The target is a RES domain-containing protein from Pseudomonadota.

Target sequence: MNGFRLPRRYRPRWQQQTRIIATRHPPIDLFESLDLTEDELRGVWALAELTNPRLQQQAGRLERVRAGDVVTGPNAGIVMAAFTHIGFPSRFTDGGIGIYYAARELETAVRETVFHRELDAKDAGLGPDVFQMRAWIGQVQKSCYDVRGKEYDHLHDPDVNSYGTAQAFTRQLLAEDPDAWGIVYRSVRHPGGDCLAALRPPCVSLPKTGPLLAYHWDGARVTHVDEMETLFRL

Starting binder sequence: HDFDDDDDDFGGGSAYRRSFRRRLRRLRRDIDGDIDELEQYFLRQAAREGDEANQERLRRVFRRLREQFRPYIGRQVINFVTYFYF

Computed backbone of the complex, before any changes:
């Protein structure tokens, strides 16, 4: 035997799980201040429209989701996108599988996403900006493996250069239990917070729309986060 | 160049930053090439018309365009990668 032991199982009875993703920003007036003719501007907008399809082509190693794991219904795309786009590493995957990450509480989800967005914005060399994000609110509906205990401290290294240990853990977990639903772990960016790494779409419910958030980037850090609420419906 | 060399592989975590940087660099390179093609298309038209003032305008405007496209691409990449991590 390989000596790997499955962690204890845990069925979350959380009031919610919160996943935050970026909202899409249309290129509104970005190029209209330039001294371009109408034909030139049309060409420029055509190039701008190609960025998203090109990013999807770069992620084009799609993991095929089992037919029994495909979820449908309102907002199913929010869940399914995490599993159909692969090829980027994270704490529990080297990019060979998709993972749906969420937190028990909104603040935990915010602090986790702020950390990674700061790294990415710095690497992209972005000047001051406001990053518009959307929270999606759902439930955890399957029993997951619980790695919040001290014996799993090695899975919670805050250093992004050290994710290899947690990635190896996921490979061993799936070798022992190919049907594993998810991993419940401690938030590294928000001590005391709970996080979920869902390994299959049915682990989570279809989400409902949650708050729209604004992360204020000053060129070096996210300085504050605004939460927007519906004023009224018409 | 088609090679993405990992010269320094100290742990799996550095792969995160290298993967992000590679996606960003590739997209910027591809878009820069497309912008170059678009500029040359319009410069050739201005040259056929003998319009040197328009050629000067085109070079100025496309320089400014590249400056604006660079952060636009950056924002698109960081928005896209939110599907892959927490």
């Amino acid at each position: 035997m390989n000596g790997f032991r499955l962690p204890r199982r845990y069925r979350p009875r959380w009031q919610q799980q919160t996943r935050i993703i970026a909202t899409r920003h249309p290129p509104i007036d970005l190029f209209e201040s330039l001294d371009l003719t109408e034909d030139e501007l049309r060409g420029v907008w055509a190039l701008a429209e190609l960025t998203n399809p090109r990013l999807q082509q770069q992620a084009g190693r799609l993991e095929r989701v089992r037919a029994g794991d495909v979820v449908t219904g309102p907002n199913a795309g929010i869940v399914m996108a995490a599993f159909t786009h692969i090829g980027f590493p994270s704490r529990f995957t080297d990019g060979g599988i998709g993972i749906y990450y969420a937190a028990r509480e909104l603040e935990t989800a915010v602090r986790e996403t702020v950390f990674h967005r700061e790294l990415d914005a710095k690497d992209a060399g972005l000047g001051p900006d406001v990053f518009q994000m959307r929270a999606w609110i759902g439930q955890v509906q399957k029993s997951c493996y619980d790695v919040r205990g001290k014996e799993y401290d090695h899975l919670h290294d805050p250093d992004v250069n050290s994710y290899g240990t947690a990635q190896a853990f996921t490979r061993q977990l799936l070798a022992e239990d190919p049907d594993a639903w998810g991993i419940v772990y401690r938030s590294v960016r928000h001590p005391g917070g709970d996080c979920l790494a869902a390994l299959r779409p049915p682990c989570v419910s279809l989400p409902k729309t949650g708050p729209l958030l604004a992360y204020h980037w000053d060129g070096a850090r996210v300085t504050h986060v605004d939460e927007m609420e519906t004023l009224f419906r018409l | 160049h088609d090679f993405d060399d990992d010269d320094d592989d100290f742990g799996g975590g550095s792969a995160y930053r290298r993967s992000f940087r590679r996606r960003l660099r590739r997209l910027r390179r591809d878009i820069d090439g497309d912008i170059d093609e678009l500029e040359q298309y319009f410069l050739r038209q201005a040259a056929r018309e003998g319009d040197e003032a328009n050629q000067e305008r085109l070079r100025r405007v496309f320089r400014r365009l590249r400056e604006q496209f660079r952060p636009y691409i950056g924002r698109q990449v960081i928005n896209f990668v939110t599907y892959f991590y927490f």

All structures and binding effects here are computed predictions, and experiments might show something different.

Step 1. The binder's Leu38 rests on target Gly43 and Val44, and its Phe69 on target Phe31, Leu47 and Ala48. What does L38Y/F69L do?

Prediction: Predicted affinity is lower, so the starting binder remains the working design. Tyr38 keeps only Gly43, and Leu69 only Phe31. The original side chains probably fit this hydrophobic surface more closely.

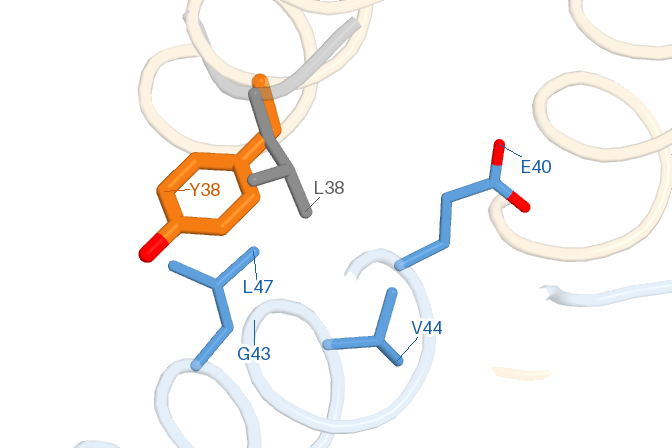
L38Y beside target Gly43, Val44 and Leu47, with the old side chain gray, the new one orange and target residues blue. Only one of the repeated predictions is pictured each time, with dashes for its possible hydrogen bonds; only those that persist from model to model count as bonds in the text.

Step 2. Binder Arg17 lies against target Leu119 and Val160 and forms a salt bridge with Asp123, while binder Arg60 grazes target Asp35. How does R17Y/R60L fare?

Prediction: The pair lowers predicted affinity and is dropped. Tyr17 reaches the same neighbors but has no charge to offer Asp123, and Leu60 makes no lasting contact. The missing salt bridge is a likely cost.

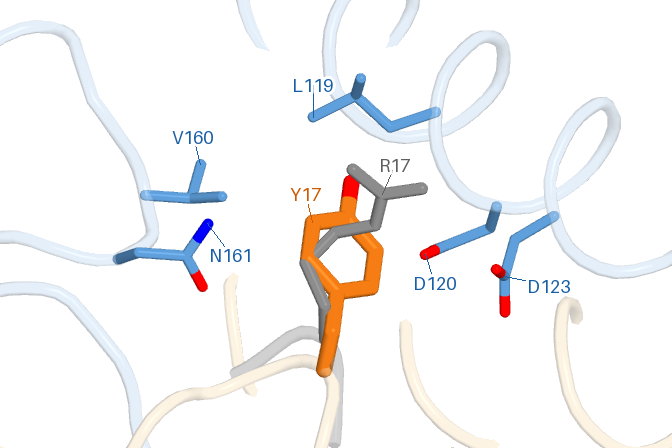
R17Y with target Leu119, Asp123 and Val160.

Step 3. What if R17K/F80Q changes that same arginine along with binder Phe80, which sits among target Leu55, Gln56, Ala59 and His85?

Prediction: Predicted affinity is lower, and neither swap is kept. Lys17 is positive yet only brushes Leu119 and Asp123. Gln80 holds just Leu55, hydrogen bonding to its backbone. Arginine's reach and the ring's broad surface may both matter.

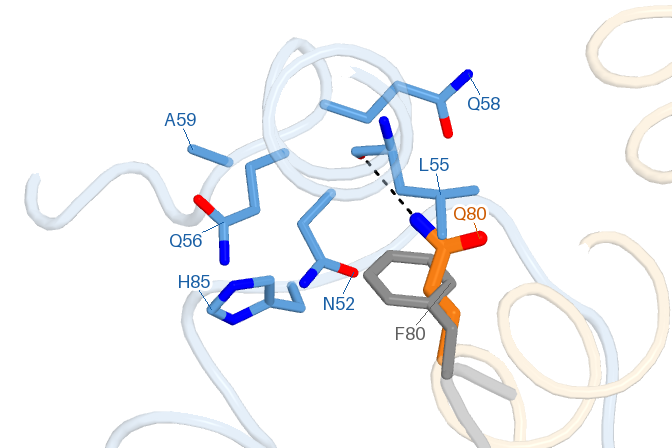
F80Q with target Leu55, Gln56, Ala59 and His85.

Step 4. Gly12, in a binder loop, skims target Asn161, and Phe20, in the binder's second helix, meets target Phe88, Asp120 and Asp123. What follows from G12L/F20R?

Prediction: Much lower predicted affinity rules this variant out. It cannot be placed reliably on the target, so contacts offer no explanation. Losing either glycine's flexibility or the aromatic ring could be responsible.

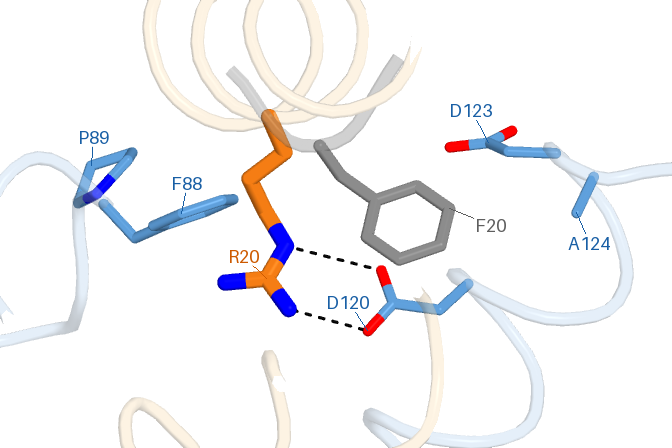
F20R with target Phe88, Asp120 and Asp123.

Step 5. Binder Ile35 lightly touches target Leu47. Ile78, in the binder's third helix, nestles against target Arg117, Asp120 and Phe131, its backbone hydrogen bonding to Arg117. What is the effect of I35S/I78Y?

Prediction: Predicted affinity is far lower, and the working design stands. The binding geometry is uncertain. Tyrosine may be too bulky for the site, or serine may destabilize the binder's second helix.

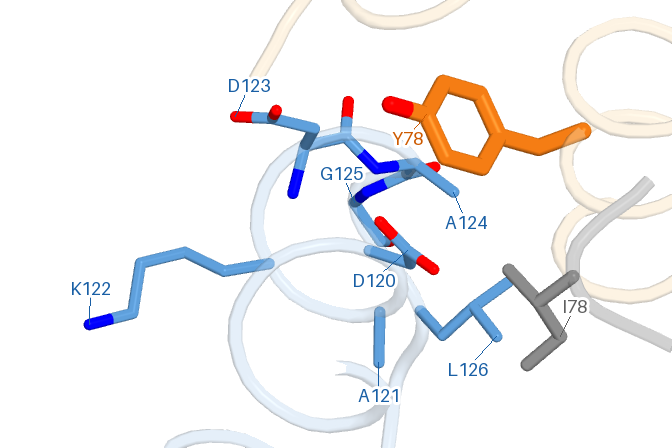
I78Y laid onto the earlier design's pose, near target Asp120, Ala121 and Leu126.

Step 6. Binder Phe84 contacts target His85, Ile86 and Phe88, sharing the last with binder Phe20. What happens with F20I/F84D?

Prediction: The variant is discarded, with much lower predicted affinity. Ile20 has no stable partner, and Asp84 only grazes target Arg19. Removing both rings probably strips the hydrophobic cover around Phe88, though their separate shares are unknown.

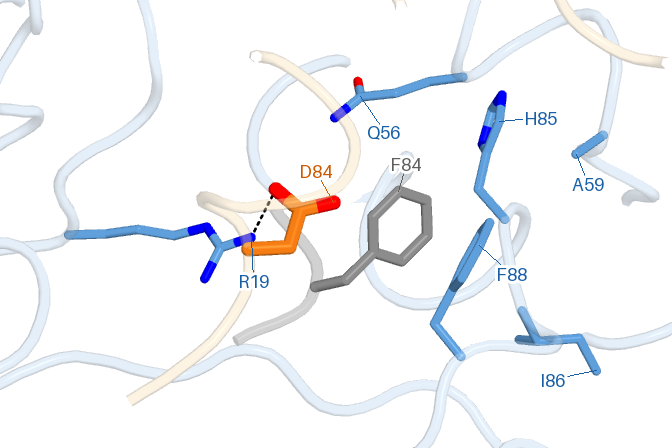
F84D with target Arg19, His85, Ile86 and Phe88.

Step 7. Binder Arg26 leans on target Gln58, while binder Arg57 hydrogen bonds to the backbone of target Asp35 and pairs with Glu40. How does R26K/R57P compare with the working design?

Prediction: Its predicted affinity is far lower, and it is set aside. No dependable bound arrangement emerges. Proline is the likelier culprit, since it tends to disrupt helices and cannot form a salt bridge.

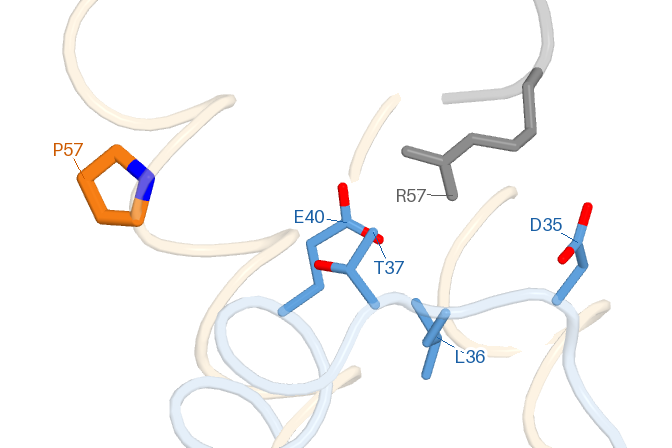
R57P laid onto the earlier design's pose, near target Asp35 and Glu40.

Step 8. Binder Thr82 hydrogen bonds to the backbone of target Ala22. The binder's terminal Phe86 fills a pocket that includes target Tyr101, Ala103, Ala109, Thr113 and Cys195. What comes of T82S/F86Q?

Prediction: Predicted affinity is about the same, so the working design stays. Ser82 preserves the hydroxyl and its bond, whereas Gln86 touches only Tyr101 and Thr113. The contacts do not explain why giving up so much packing costs so little.

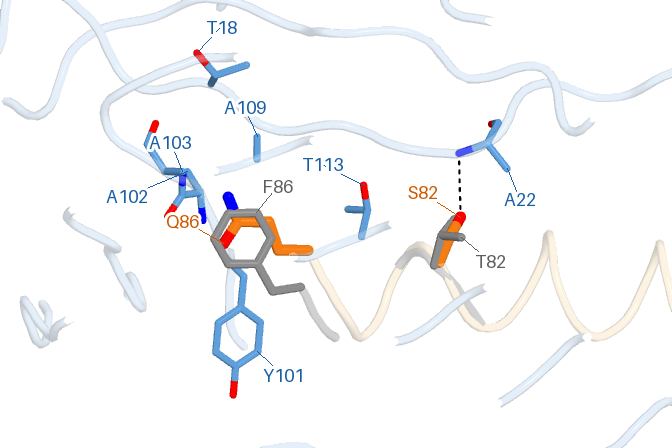
T82S/F86Q with target Ala22, Tyr101 and Thr113.

Step 9. Binder Leu24 touches target Ala124, and binder Val61 sits against target Asp35 and Leu36. Where does L24A/V61M lead?

Prediction: It leads to much lower predicted affinity and is not retained. Ala24 loses hold of the target, and Met61 contacts target Leu36 and Glu40. Binder Phe20 and Arg21 also lose packing against target Asp123, suggesting that the altered side-chain sizes shift how the helices sit.

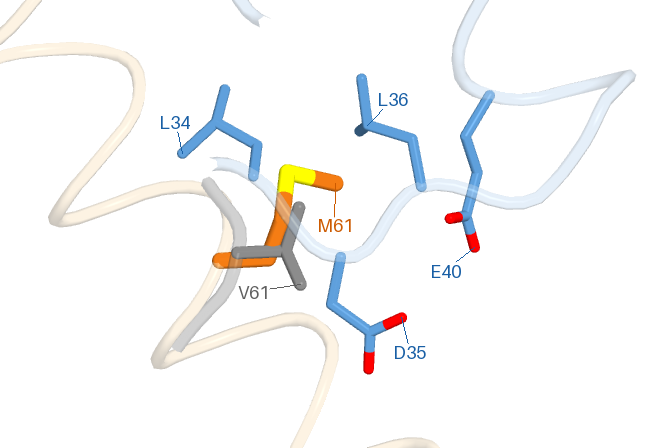
V61M near target Asp35, Leu36 and Glu40, with the old binder laid onto the new pose.

Step 10. Binder Tyr83 lies on target Ile21 and Ala81, and its backbone hydrogen bonds to Arg19. What results from F20N/Y83E, which also replaces the binder ring beside target Phe88?

Prediction: Predicted affinity is far lower, and both swaps are dropped. The complex is too uncertain for contacts to be read. Trading aromatic rings for smaller polar groups plausibly sacrifices hydrophobic burial.

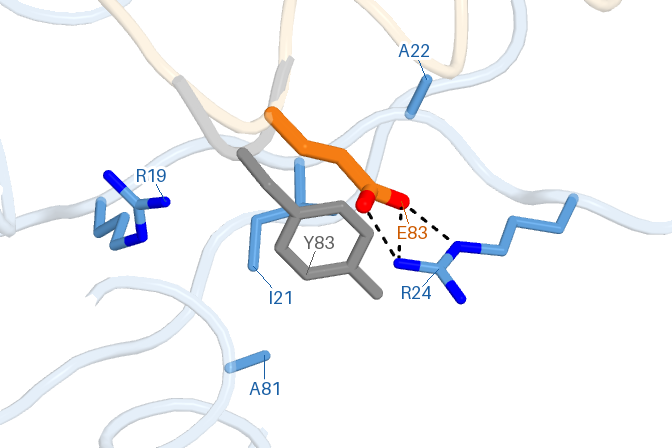
Y83E with target Arg19, Ile21 and Ala81.

Step 11. Binder Gln68 touches target Leu34, and binder Ile78 adjoins target Arg117, Asp120 and Phe131. What does Q68L/I78Y bring?

Prediction: It brings much lower predicted affinity, leaving the working design in place. The binder again has no reliable position. Both variants carrying Tyr78 behave this way, which casts suspicion on the tyrosine without isolating it.

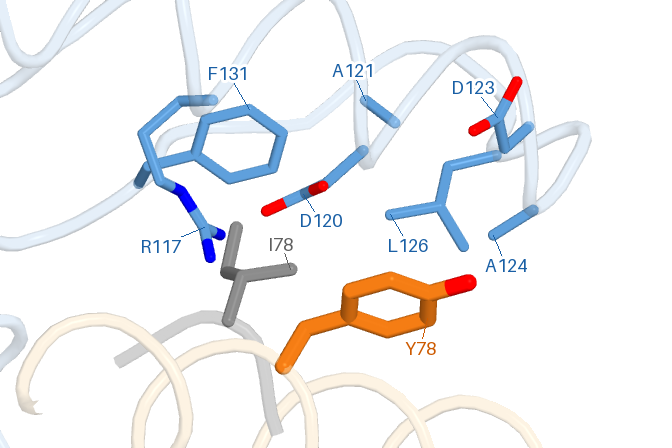
I78Y with target Arg117, Asp120, Leu126 and Phe131.

Step 12. How does the binder respond to L24E/I78F, which replaces its leucine on target Ala124 and its isoleucine on target Arg117?

Prediction: Predicted affinity is lower, and the pair is left behind. Glu24 makes no steady contact. Phe78 keeps the isoleucine's partners and adds target Ala121 and Leu126, but binder Tyr16, Ser19 and Phe20 each lose some packing. A local gain may be outweighed by a poorer fit along the second helix.

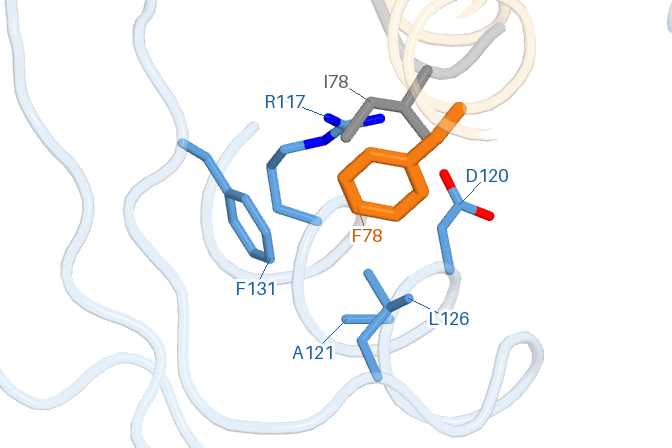
I78F with target Arg117, Ala121, Leu126 and Phe131.

Step 13. Binder Gly13 shares a backbone hydrogen bond with target Asn161. Binder Tyr85 touches target Phe88 and His116 and hydrogen bonds to Asp120. What should be expected of G13H/Y85F?

Prediction: Predicted affinity is essentially unchanged, and the swaps are not adopted. His13 only skims Asn161, while Phe85 keeps the ring contacts without the bond to Asp120. Neither hydrogen bond appears essential here.

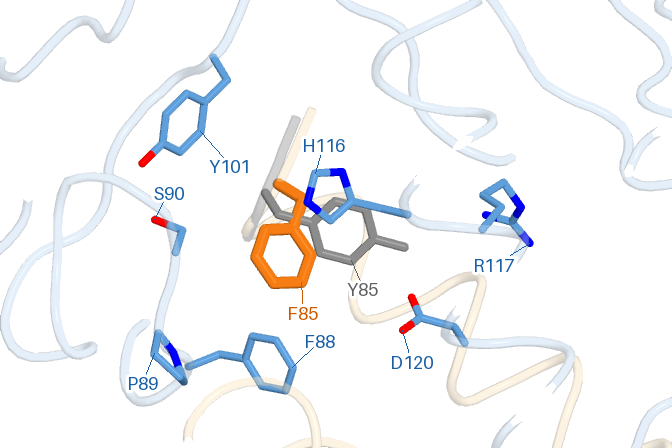
Y85F with target Phe88, His116 and Asp120.

Step 14. Binder Arg28 hydrogen bonds to the backbone of target Ala124, and binder Phe69 covers target Phe31, Leu47 and Ala48. How does R28Q/F69Y turn out?

Prediction: Lower predicted affinity keeps it out of the working design. Gln28 loses touch with the target. Tyr69 gains a hydrogen bond to the Ala48 backbone but gives up Leu47, as Leu69 did. The new bond apparently does not repay these losses.

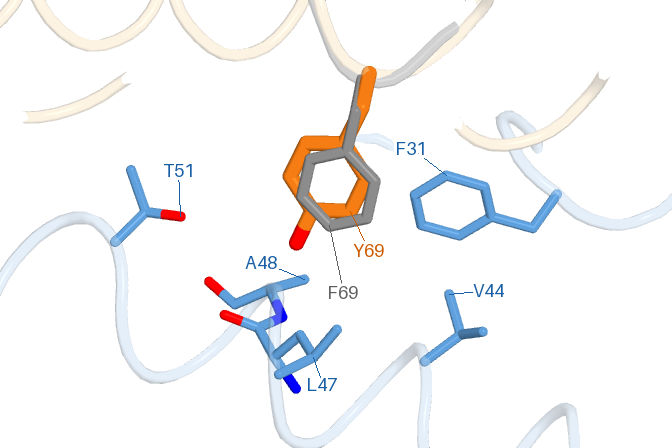
F69Y with target Phe31, Leu47 and Ala48.

Step 15. Binder Ser19 lies against target Phe88 and Pro89, and binder Leu65 against target Phe31, Leu34 and Val44. What does S19T/L65V do?

Prediction: Predicted affinity is higher, and both swaps enter the working design. Thr19 keeps the same partners with an added methyl group, while Val65 contacts target Leu36 and Val44. Binder Phe62 and Phe69 now reach Val44 too, although some contacts elsewhere are lost. The smaller valine may let the third helix settle closer, but either swap could supply the gain.

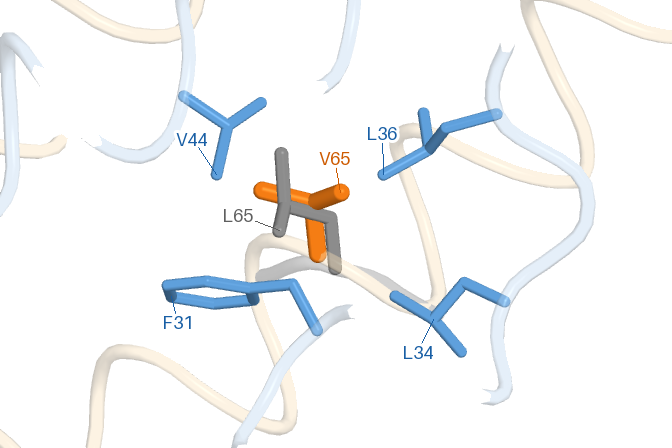
L65V with target Phe31, Leu34, Leu36 and Val44.

Step 16. Binder Leu27 rests on target Arg54 and Leu55, and binder Phe42 on target Asp39 and Glu40. What is the effect of L27I/F42W?

Prediction: Predicted affinity stays roughly level, so neither swap is carried forward. Ile27 and Trp42 meet the same target residues as before, suggesting that these sites accept side chains of similar character.

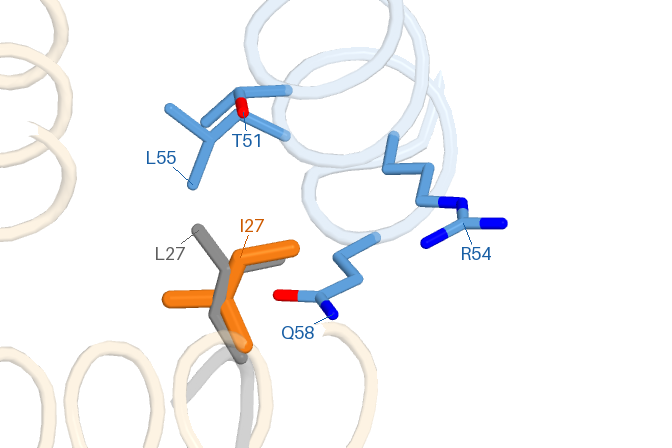
L27I with target Arg54 and Leu55.

Step 17. Binder Arg23 hydrogen bonds to the backbone of target Gly87, and binder Arg64 touches target Leu34. How does R23V/R64E fare?

Prediction: With higher predicted affinity, this becomes the working design. Val23 trades the hydrogen bond for nonpolar contact with target Ala59 and Phe88, as binder Tyr16 and Phe20 leave Phe88. Glu64 stays on Leu34, and binder Arg60 gains a salt bridge with target Asp35. Valine may suit its hydrophobic neighbors, and glutamate may help orient Arg60 a helical turn away, but the effects cannot be separated.

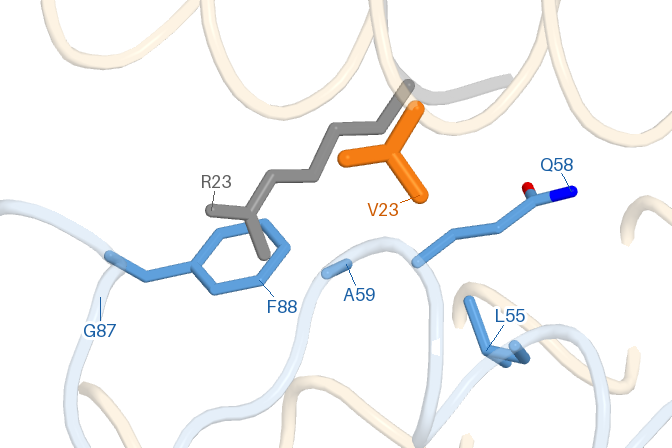
R23V with target Ala59, Gly87 and Phe88.

Step 18. Binder Gln68 now contacts target Phe31 and Leu34 and hydrogen bonds to the Phe31 backbone, while binder Asn79 touches target Ala22. What happens with Q68L/N79D?

Prediction: Predicted affinity is about the same, and the working design is retained. Leu68 loses the hydrogen bond but adds target Leu30. Asp79 forms a salt bridge with target Arg117, which also ends up near the like charge of binder Arg75. Gains and costs may cancel. Tolerance of Leu68 here further implicates Tyr78 in step 11.

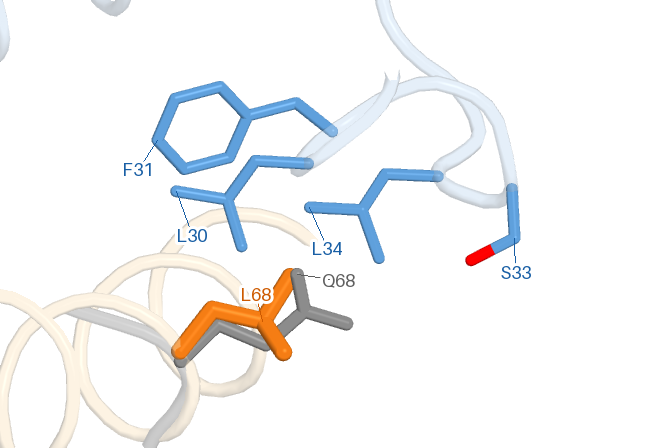
Q68L with target Leu30, Phe31 and Leu34.

The best design overall carries S19T/R23V/R64E/L65V, and its predicted affinity is much higher than the starting binder's, with a confidently modelled interface.

Final binder sequence: HDFDDDDDDFGGGSAYRRTFRRVLRRLRRDIDGDIDELEQYFLRQAAREGDEANQERLRRVFREVREQFRPYIGRQVINFVTYFYF

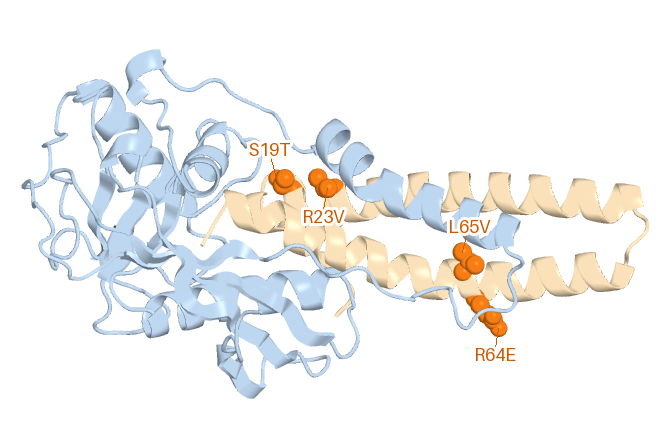
The whole final complex, with the target pale blue, the binder pale orange and side chains that differ from the start as orange spheres.

Against this target, the predictions favor two helices presenting closely fitted hydrophobic side chains. Binder Leu38, Val65 and Phe69 cover the patch formed by target Phe31, Leu36, Val44 and Leu47, with binder Glu64 alongside. Around target Phe88, compact Thr19 and Val23 join the binder's aromatic Phe80 and Phe84. Aromatic rings at binder positions 20 and 83, leucine at 24, valine at 61 and isoleucine at 78 also look worth keeping. So do the binder's arginines at 17, 28 and 57, which reach target Asp123, the Ala124 backbone and Glu40, respectively.

Binder positions 13, 27, 42, 68, 79, 82, 85 and 86 appear more forgiving, although every swap is tested in a pair, so preferences at single positions remain inferences. The predictions argue against polar replacements for the rings at 20, 80, 83 and 84, leucine or tyrosine at 69, tyrosine at 78, a small or charged residue at 24, and proline in the helix at 57.